# Side-chain replacements in a nanobody designed against a DUF1330 protein

An arginine on a β-strand of the target placed a positive charge amid the leucines of the modelled binding site. The target was a DUF1330 domain-containing protein from Rhodobacterales, and the binder was a nanobody (VHH). All structures and binding outcomes described here came from computation, and none was measured.

Target sequence: MAVTVLALTTLHPGGDAALQTYLDVVGPLMESAGARLVSRHAVARVLAGDGPARYVSLVSYPSEAAVREVFESPAYLALSSVKAAAFSHYEVSLLDRMV

Starting nanobody: EVKLVESGGGLVQPGGSLRLSCAASGSFSMLDEMGWYRQTPGKQRDLVADINNDGSTKYGDSVKGRFTISRDNTKNTVYLQMNSLKPEDTAVYYCYGEYFGELKYWGQGTQVTVSS

A model of the two together, with the target as the first chain:
């Protein structure tokens, strides 16, 4: 059963090298797991509240197990300092369909 | 790292056709956008065509109706079909790709020459 992952991200100013390092690790993991980008949008203007982040991304995975293959992998878990250098805001959530 | 490799350029007579290809390879090839820019000597790169991962497209005004961009996500390849070529289409054509609106990748460019 396909599942959707929400990513809320803001890029760290001057963090392009760290972002490339992150993608060099996470890109192959996501492709191997069958991840497919559904959409990515930049937040143009916050209409109410504090705003979620600069970018809102939806990524489809073929199953929840495929999501765990990425986010529980040793390679992903080793990226803490790379993520901190690449992103000033980074949140990733598994989504459910609404009833 | 992402690498973009172009092919299909060359010399063609006015009114002719060419098909450009650009394959993305490397550690991450799920790019948000892929497309083509072109540049003549002494000028900035101009948008020719762009295609998003969802299949939506944009075209430069001077090529609309004559050029068609398409994308094969299973091969991570973008194509540009160029019909009814004119001498003003002569340029170096660069494949580009983009991730997160910030990381941009460029090919080395391929020469297209339209001359009688």
């Amino acid at each position: 059963m396909a599942v959707t992952v929400l990513a809320l991200t803001t890029l760290h100013p001057g963090g392009d090298a760290a972002l490339q390092t992150y993608l060099d690790v996470v890109g192959p993991l996501m492709e191997s797991a069958g991840a497919r980008l559904v959409s990515r949008h930049a937040v143009a203007r916050v209409l109410a509240g504090d705003g979620p982040a600069r970018y809102v991304s939806l990524v489809s995975y073929p199953s929840e197990a495929a999501v765990r293959e990425v986010f529980e992998s040793p390679a992903y878990l080793a990226l803490s300092s790379v993520k901190a250098a690449a992103f000033s805001h980074y949140e990733v959530s598994l989504l459910d369909r609404m009833v | 790292e992402v690498k973009l490799v172009e092919s299909g350029g060359g010399l063609v007579q006015p009114g002719g056709s060419l098909r450009l290809s650009c394959a993305a390879s490397g550690s991450f090839s799920m790019l948000d956008e892929m497309g083509w820019y072109r540049q003549t000597p002494g000028k900035q790169r101009d948008l020719v065509a762009d295609i998003n991962n969802d299949g939506s497209t944009k075209y430069g005004d001077s090529v609309k109706g004559r050029f068609t961009i398409s994308r094969d996500n299973t091969k991570n390849t973008v194509y540009l079909q160029m019909n009814s070529l004119k001498p003003e289409d002569t340029a170096v054509y660069y494949c580009y790709g983009e991730y997160f609106g910030e990381l941009k990748y460029w090919g080395q460019g391929t020469q297209v020459t339209v001359s009688s």

Residues were numbered sequentially along each chain, without an antibody numbering scheme. In the starting model, that arginine, target R40, met binder D32 from CDR1 and binder Y99 and F100 from CDR3. CDR1 also lay against the helical target residues D24, G27, P28 and E31, while CDR2 reached the strand at target L37. CDR3 extended to target L11, D16, L19, Q20 and Y55. A script chose the replacements, and each trial applied them to the best design so far.

## 1. L103R

Binder L103, in CDR3, rested against target D16 and L19. Replacing it with arginine was predicted to impair binding, and leucine stayed. The variant could not be placed reliably on the target, so no new contacts could be assigned. Any attraction to target D16 may have been too little to repay the loss of a nonpolar partner for L19.

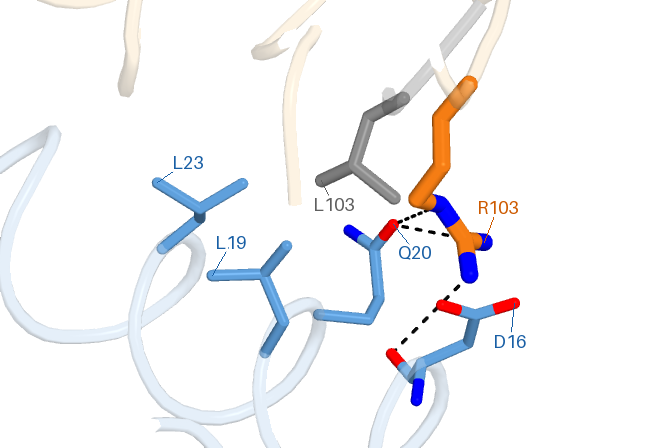
L103R beside target D16, L19, Q20 and L23, with the old side chain in gray, the new one in orange and target residues in blue. Dashes in these pictures mark polar contacts in a single prediction; the discussion ignores those that don't recur across predictions.

## 2. N53Y

In CDR2, binder N53 formed a hydrogen bond to the backbone of target L37. The calculation favored tyrosine here, and N53Y was carried forward. The new residue kept the bond and also packed against L37, although binder F100 lost contact with target L19. Covering the leucine with a ring probably supplied the gain.

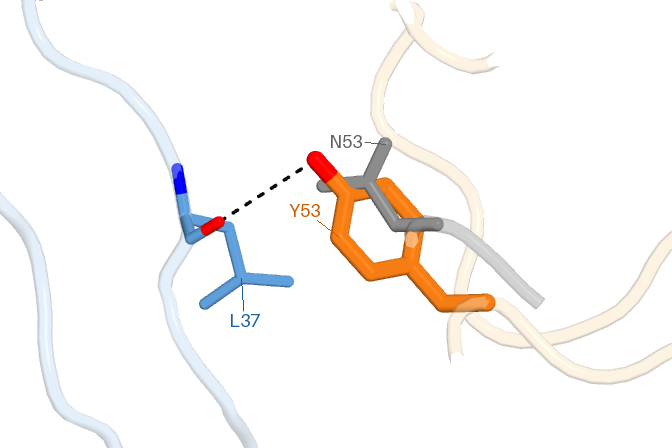
N53Y next to target L37.

## 3. M30W/Y99V

Binder M30, in CDR1, by now only grazed target M30, A35, R36 and L37. Binder Y99 lay against target L23 and R40 and hydrogen-bonded to the latter. Together, the replacements were expected to help, and both were kept.

The tryptophan packed against target M30, R36, L37 and V59. The valine scarcely reached L23 and R40 of the target, while binder F100 regained target L19. Fuller coverage of nonpolar surface may have outweighed the lost bond, but neither replacement could be credited separately.

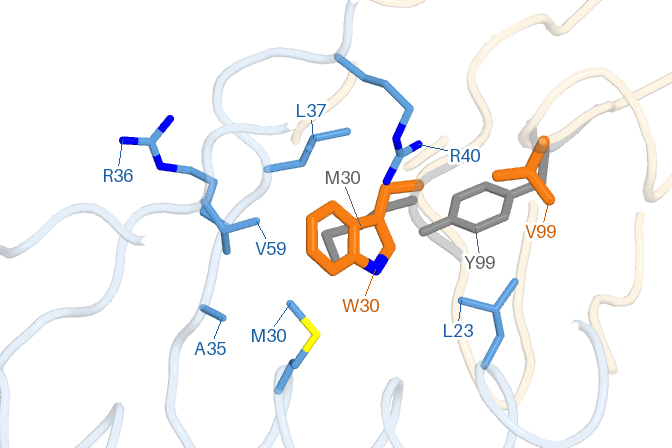
M30W/Y99V among target L23, M30, R36, L37, R40 and V59.

## 4. F28E/Y53I

Binder F28, in CDR1, contacted target L23, and binder Y53 both packed against and hydrogen-bonded to target L37. Predicted binding was much weaker with the two replaced, and the pair was dropped. Glutamate sat against the like-charged target E31, while isoleucine kept the packing at L37 without the backbone bond. Repulsion and the missing bond could both have contributed.

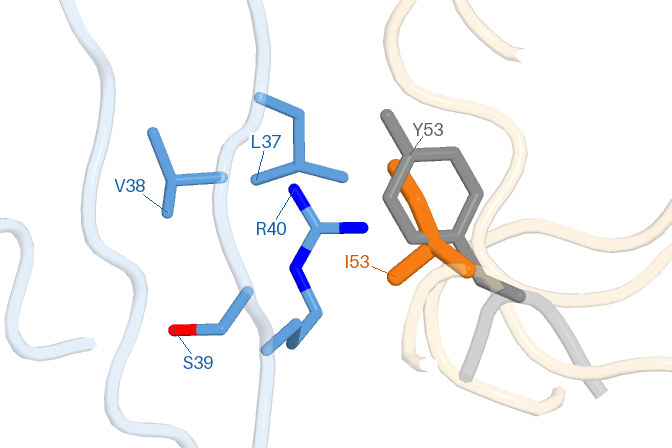
Y53I alongside target L37, V38, S39 and R40.

## 5. W30Q

Glutamine replaced binder W30, which had covered target M30, R36, L37 and V59. Predicted binding was essentially unchanged, and the best design so far kept tryptophan. The glutamine hydrogen-bonded to the backbone of target L37, and binder Y105 gained packing against target Q20. These contacts apparently made up for the ring, suggesting that position 30 did not require a large aromatic residue.

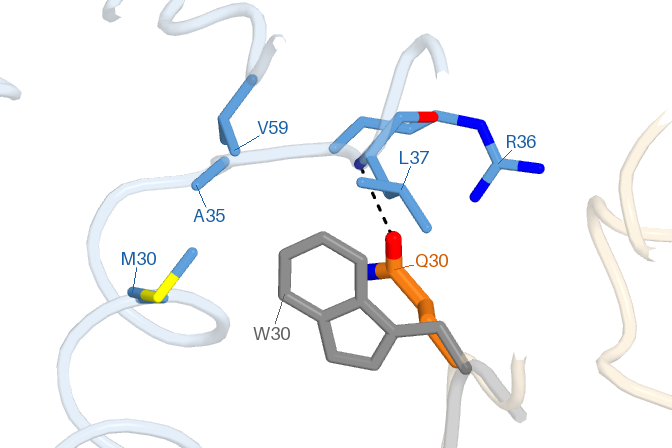
W30Q with target M30, A35, R36, L37 and V59.

## 6. E102N/L103Y

In CDR3, E102 touched target L11 and lay near the like-charged target D16, while binder L103 contacted target D16, L19 and Q20. The double replacement was strongly disfavored by the calculation and was discarded. No dependable arrangement of the complex emerged. Asparagine removed a potentially repulsive charge, so a poor fit of the bulkier tyrosine was a plausible but unproven cause.

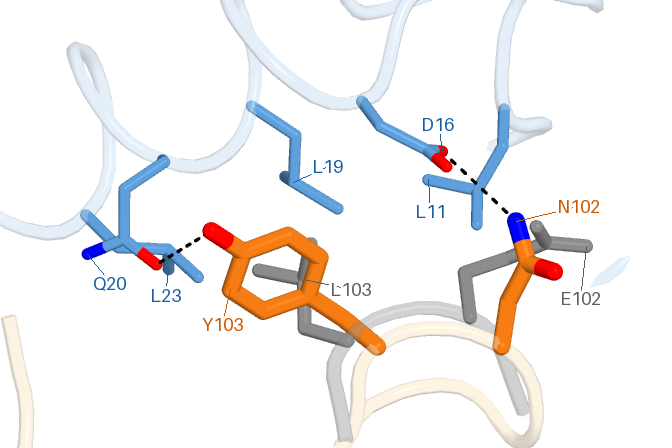
E102N/L103Y near target L11, D16, L19, Q20 and L23.

## 7. F100D/E102H

Binder F100 packed among target L11, L19, R40 and Y55, with a backbone hydrogen bond to Y55. Binder E102 lay beside target L11 and D16. The variant was expected to be a much weaker binder and was not retained.

Aspartate formed a salt bridge with target R40 and kept the backbone bond, while histidine touched target L11 and hydrogen-bonded to D16. These complementary polar pairs seemingly could not compensate for the phenylalanine's packing, perhaps because burying a charge carries the cost of stripping away its water.

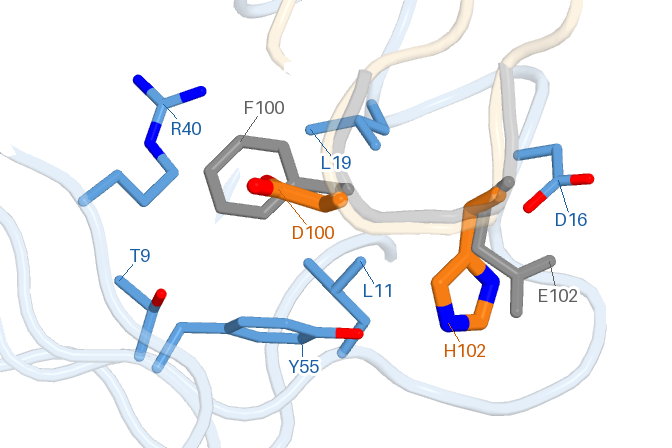
F100D/E102H with target T9, L11, D16, L19, R40 and Y55.

## 8. D32I/F100N/L103I

This trial changed binder D32, the salt-bridge partner of target R40, along with binder F100 and L103, which both touched target L19. The combination was expected to hurt greatly and was set aside. Its position on the target was uncertain. Removing an ion pair and an aromatic ring while reshaping the leucine offered several possible causes that could not be separated.

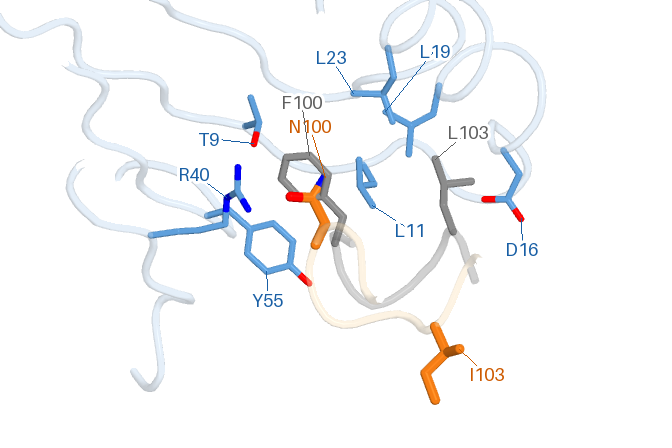
F100N and L103I amid target L11, D16, L19, L23, R40 and Y55.

## 9. F100Q/L103W

Binder F100 and L103 together covered the surface around target L11 and L19. With glutamine and tryptophan in their places, predicted binding was far weaker, and neither was adopted. The model gave no trustworthy contacts. A large ring at position 103 apparently did not substitute for the one removed from position 100.

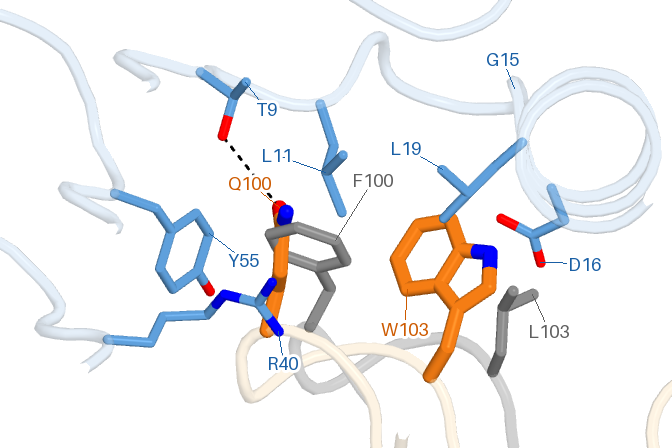
F100Q/L103W beside target L11, G15, D16, L19, R40 and Y55.

## 10. Y53L/V99W

Binder Y53 engaged target L37 through packing and a backbone bond, whereas binder V99 only brushed target L23 and R40. Replacing both was predicted to impair binding severely, so the best design so far stood.

Tryptophan packed against target L23 and R40, and binder F28 gained contact with target G27. The new leucine, however, hardly reached target L37 and made no bond to it. The loss in CDR2 may have dominated, though a cost of bulk at position 99 could not be excluded.

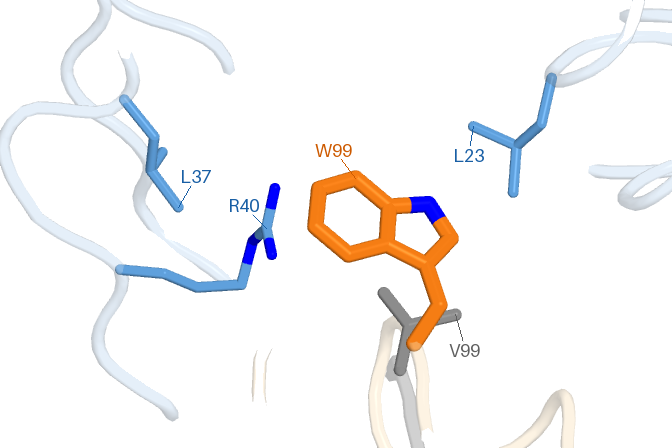
V99W with target L23, L37 and R40.

## 11. D54F/V99Y/E102L

Binder D54, in CDR2, had no consistent target contact. Binder V99 lightly touched target L23 and R40, and binder E102 sat by target L11 and D16. The calculation disfavored the three replacements, and none was kept.

Phenylalanine packed along target L37, V38 and S39, tyrosine recovered its packing and its bond to target R40, and leucine met target L11 and D16. Elsewhere, binder Y53 lost its bond to target L37, and binder F100 lost target L19. The added contacts may have come at the expense of more valuable ones.

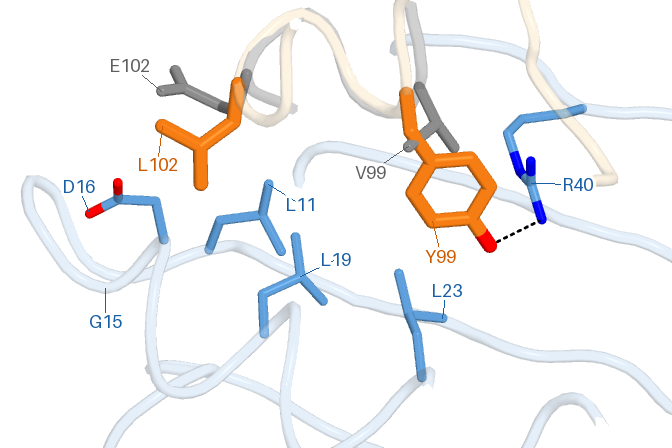
V99Y and E102L near target L11, G15, D16, L19, L23 and R40.

## 12. F28I/L103S

Smaller residues replaced binder F28, which touched target L23, and binder L103, which touched target D16, L19 and Q20. This was expected to hurt substantially, and the variant was dropped. Isoleucine found no lasting partner, serine only skimmed target L19, and binder S27 lost its packing against target P28. Reduced coverage of the target's helical surface was the likely cause.

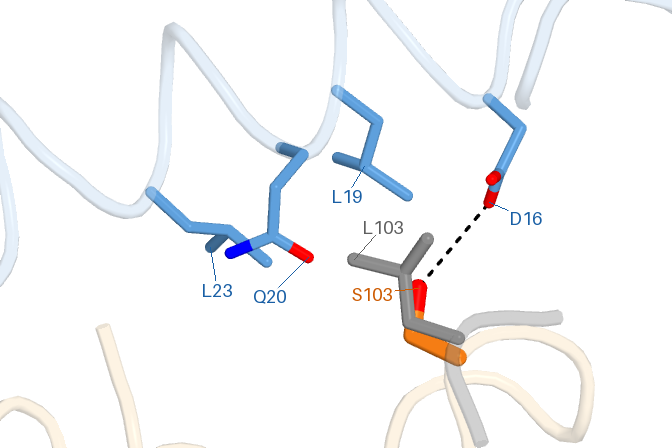
L103S beside target D16, L19, Q20 and L23.

## 13. F28R/D32S/F100H

Binder F28 lay against target L23, binder D32 paired with target R40, and binder F100 contacted target L11, L19, R40 and Y55. The resulting design was expected to be a far weaker binder and went no further. It had no reliably modelled binding mode. Removing an acid and adding an arginine near target R40 may have compounded the loss of two nonpolar rings.

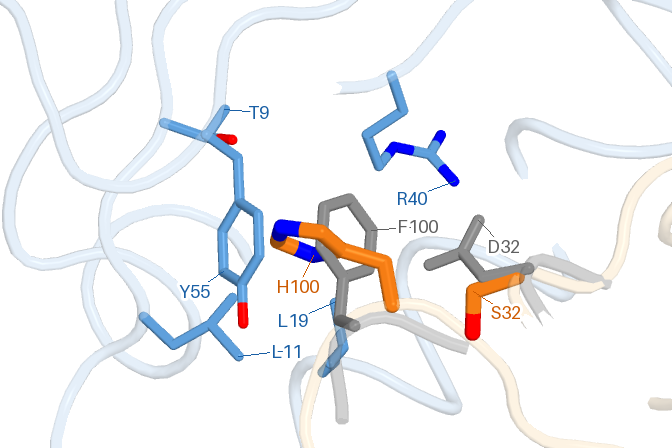
F100H and D32S, with the variant laid onto the earlier design's pose, near target T9, L11, L19, R40 and Y55.

## 14. S27K/F28Y/E33I

Within CDR1, S27 hydrogen-bonded to target D24 and packed against D24 and P28. Binder F28 touched target L23, and binder E33 had no persistent contact. The three replacements were predicted to improve binding and were all carried forward.

Lysine retained the packing without the hydrogen bond, and isoleucine stayed out of the interface. Tyrosine spread across target L23, G27 and M30 and hydrogen-bonded to R40, while binder Y105 gained packing against target Q20. A ring tipped with a hydroxyl plausibly suited this nonpolar patch bordered by arginine, although its effect was not isolated.

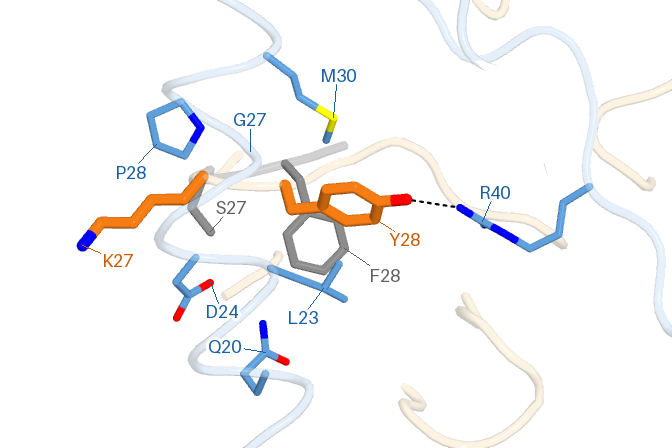
S27K and F28Y among target L23, D24, G27, P28, M30 and R40.

## 15. W30Y/D32P

Binder W30 covered target M30, A35, R36, L37 and V59, and binder D32 lay against target R40 in a salt bridge. The calculation strongly disfavored the replacements, and both were discarded. The complex was too uncertain to interpret. Because position 30 had tolerated glutamine, suspicion fell more on proline, which removed the charge and could have distorted CDR1.

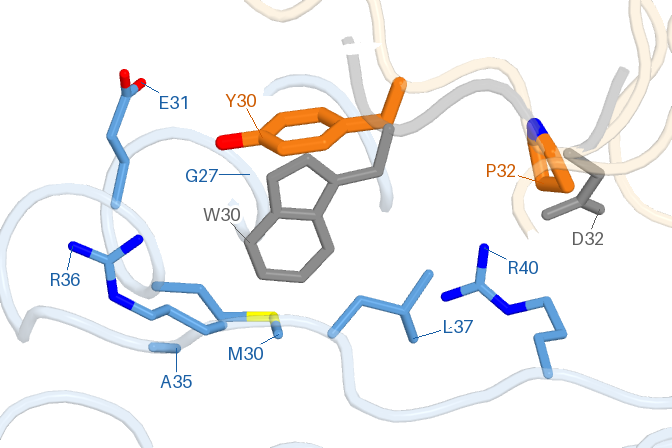
W30Y/D32P with target M30, E31, A35, R36, L37 and R40.

## 16. Y53W/G101H

Binder Y53 packed against target L37 and bonded to its backbone, while G101 in CDR3 made only glancing contact with target Y55. Predicted binding was stronger after the two replacements, which entered the best design so far. Tryptophan preserved both interactions with target L37 and extended onto R36, whereas histidine still hardly touched target Y55. The broader ring was the more evident explanation, but histidine could also have influenced the shape of CDR3.

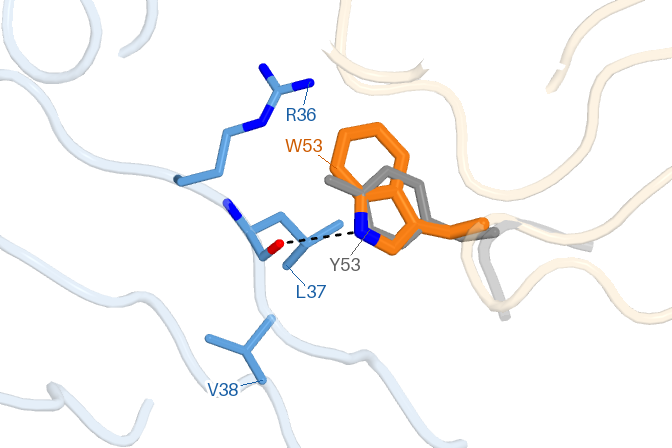
Y53W alongside target R36, L37 and V38.

## 17. Y28H/D32N/F100M

Binder Y28, D32 and F100 all met target R40, through a hydrogen bond, a salt bridge and packing, respectively. Changing all three was predicted to impair binding greatly, and the earlier residues remained. No reliable placement was found. Although each replacement retained some of the old character, the loss of charge and ring area around the arginine may have been too much in combination.

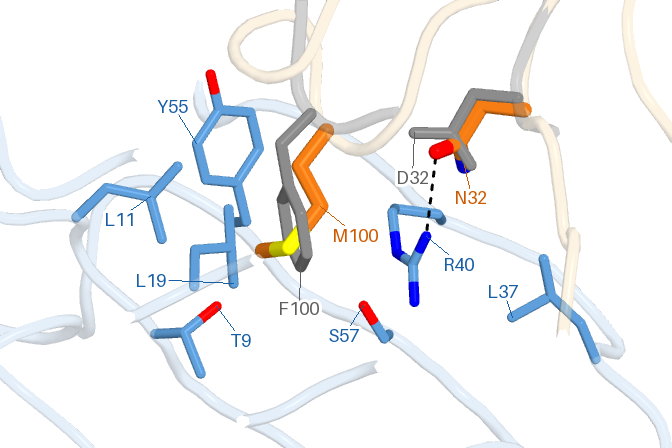
D32N and F100M near target L11, L19, L37, R40, Y55 and S57.

## 18. K27R/F100D

Binder K27 rested on target D24 and P28, and binder F100 sat among target L11, L19, R40 and Y55. The pair of replacements was expected to hurt badly and was rejected. The calculation did not settle on a credible complex. Since arginine preserved the charge at position 27, aspartate in a largely nonpolar setting was the likelier cause, consistent with trial 7.

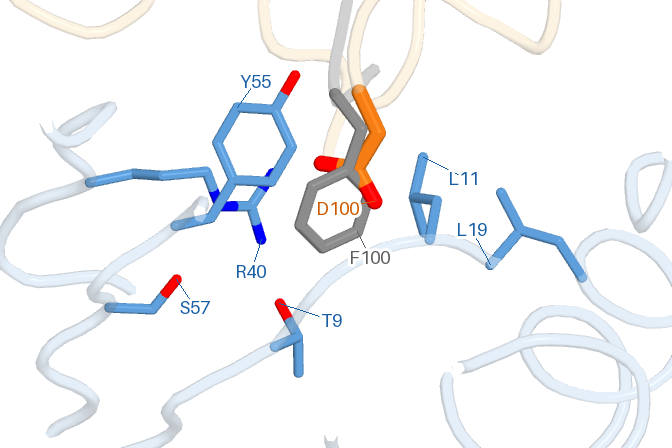
F100D amid target T9, L11, L19, R40, Y55 and S57.

## 19. L103V

Valine shortened binder L103, which had spanned target D16, L19 and Q20. Predicted binding became much weaker, and leucine was retained. Of those target residues, valine reached only L19. Nonpolar character alone therefore seemed insufficient, and leucine's length and branching probably mattered too.

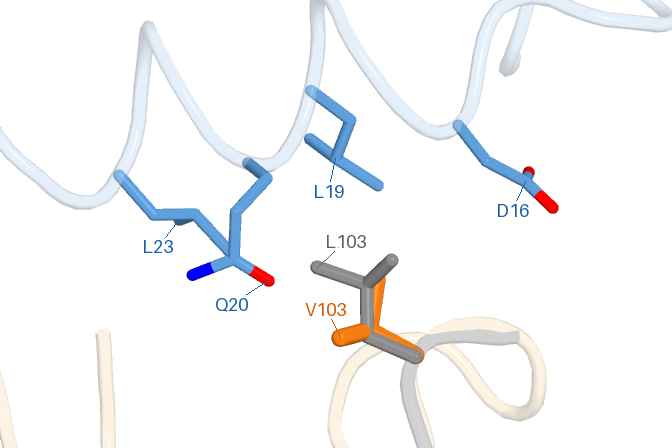
L103V beside target D16, L19, Q20 and L23.

## The final design and what the predictions favored

The overall best design came from trial 16 and carried S27K/F28Y/M30W/E33I/N53W/Y99V/G101H. It was expected to be a far stronger binder than the starting nanobody, and its interface was modelled with confidence.

Final nanobody: EVKLVESGGGLVQPGGSLRLSCAASGKYSWLDIMGWYRQTPGKQRDLVADINWDGSTKYGDSVKGRFTISRDNTKNTVYLQMNSLKPEDTAVYYCYGEVFHELKYWGQGTQVTVSS

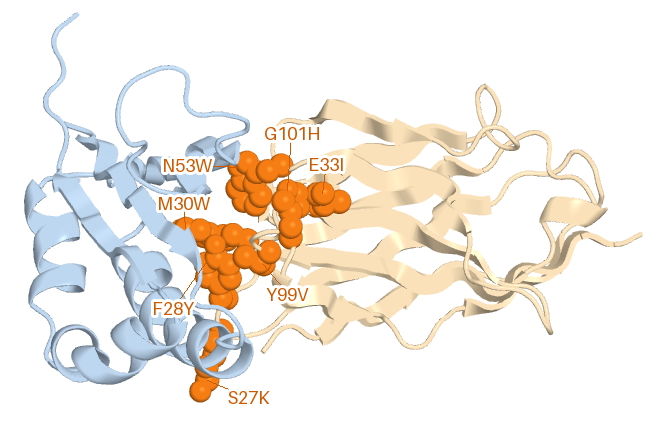
The whole final complex, with the target in pale blue, the binder in pale orange and the side chains that differ from the start as orange spheres.

In CDR3, the predictions favored keeping F100 and L103 over the surface around target L11 and L19. The evidence for leucine was direct, since arginine and valine were each disfavored as single replacements. Phenylalanine was never replaced alone, but every variant lacking it had much weaker predicted binding.

Around target R40, the favored designs kept an acid at binder position 32, and the best combined it with tyrosine at 28 and a small valine at 99. At binder position 53, the calculation preferred an aromatic residue that covered target L37 while preserving the hydrogen bond to its backbone. Binder position 30 was more permissive, accepting either tryptophan's packing or glutamine's hydrogen bond. Binder K27, I33 and H101 arrived with other replacements, so their individual value remained unknown. Hydrogen bonds from binder E1, N73 and Y105 to target D24, R36 and Q20, respectively, completed the interface.

The predictions argued against shortening or charging binder L103 and, less directly, against polar residues at 100, aliphatic residues at 53, an acid at 28 and loss of the acid at 32. Overall, they favored adding aromatic coverage in CDR1 and CDR2 while leaving the packing of binder F100 and L103 in place.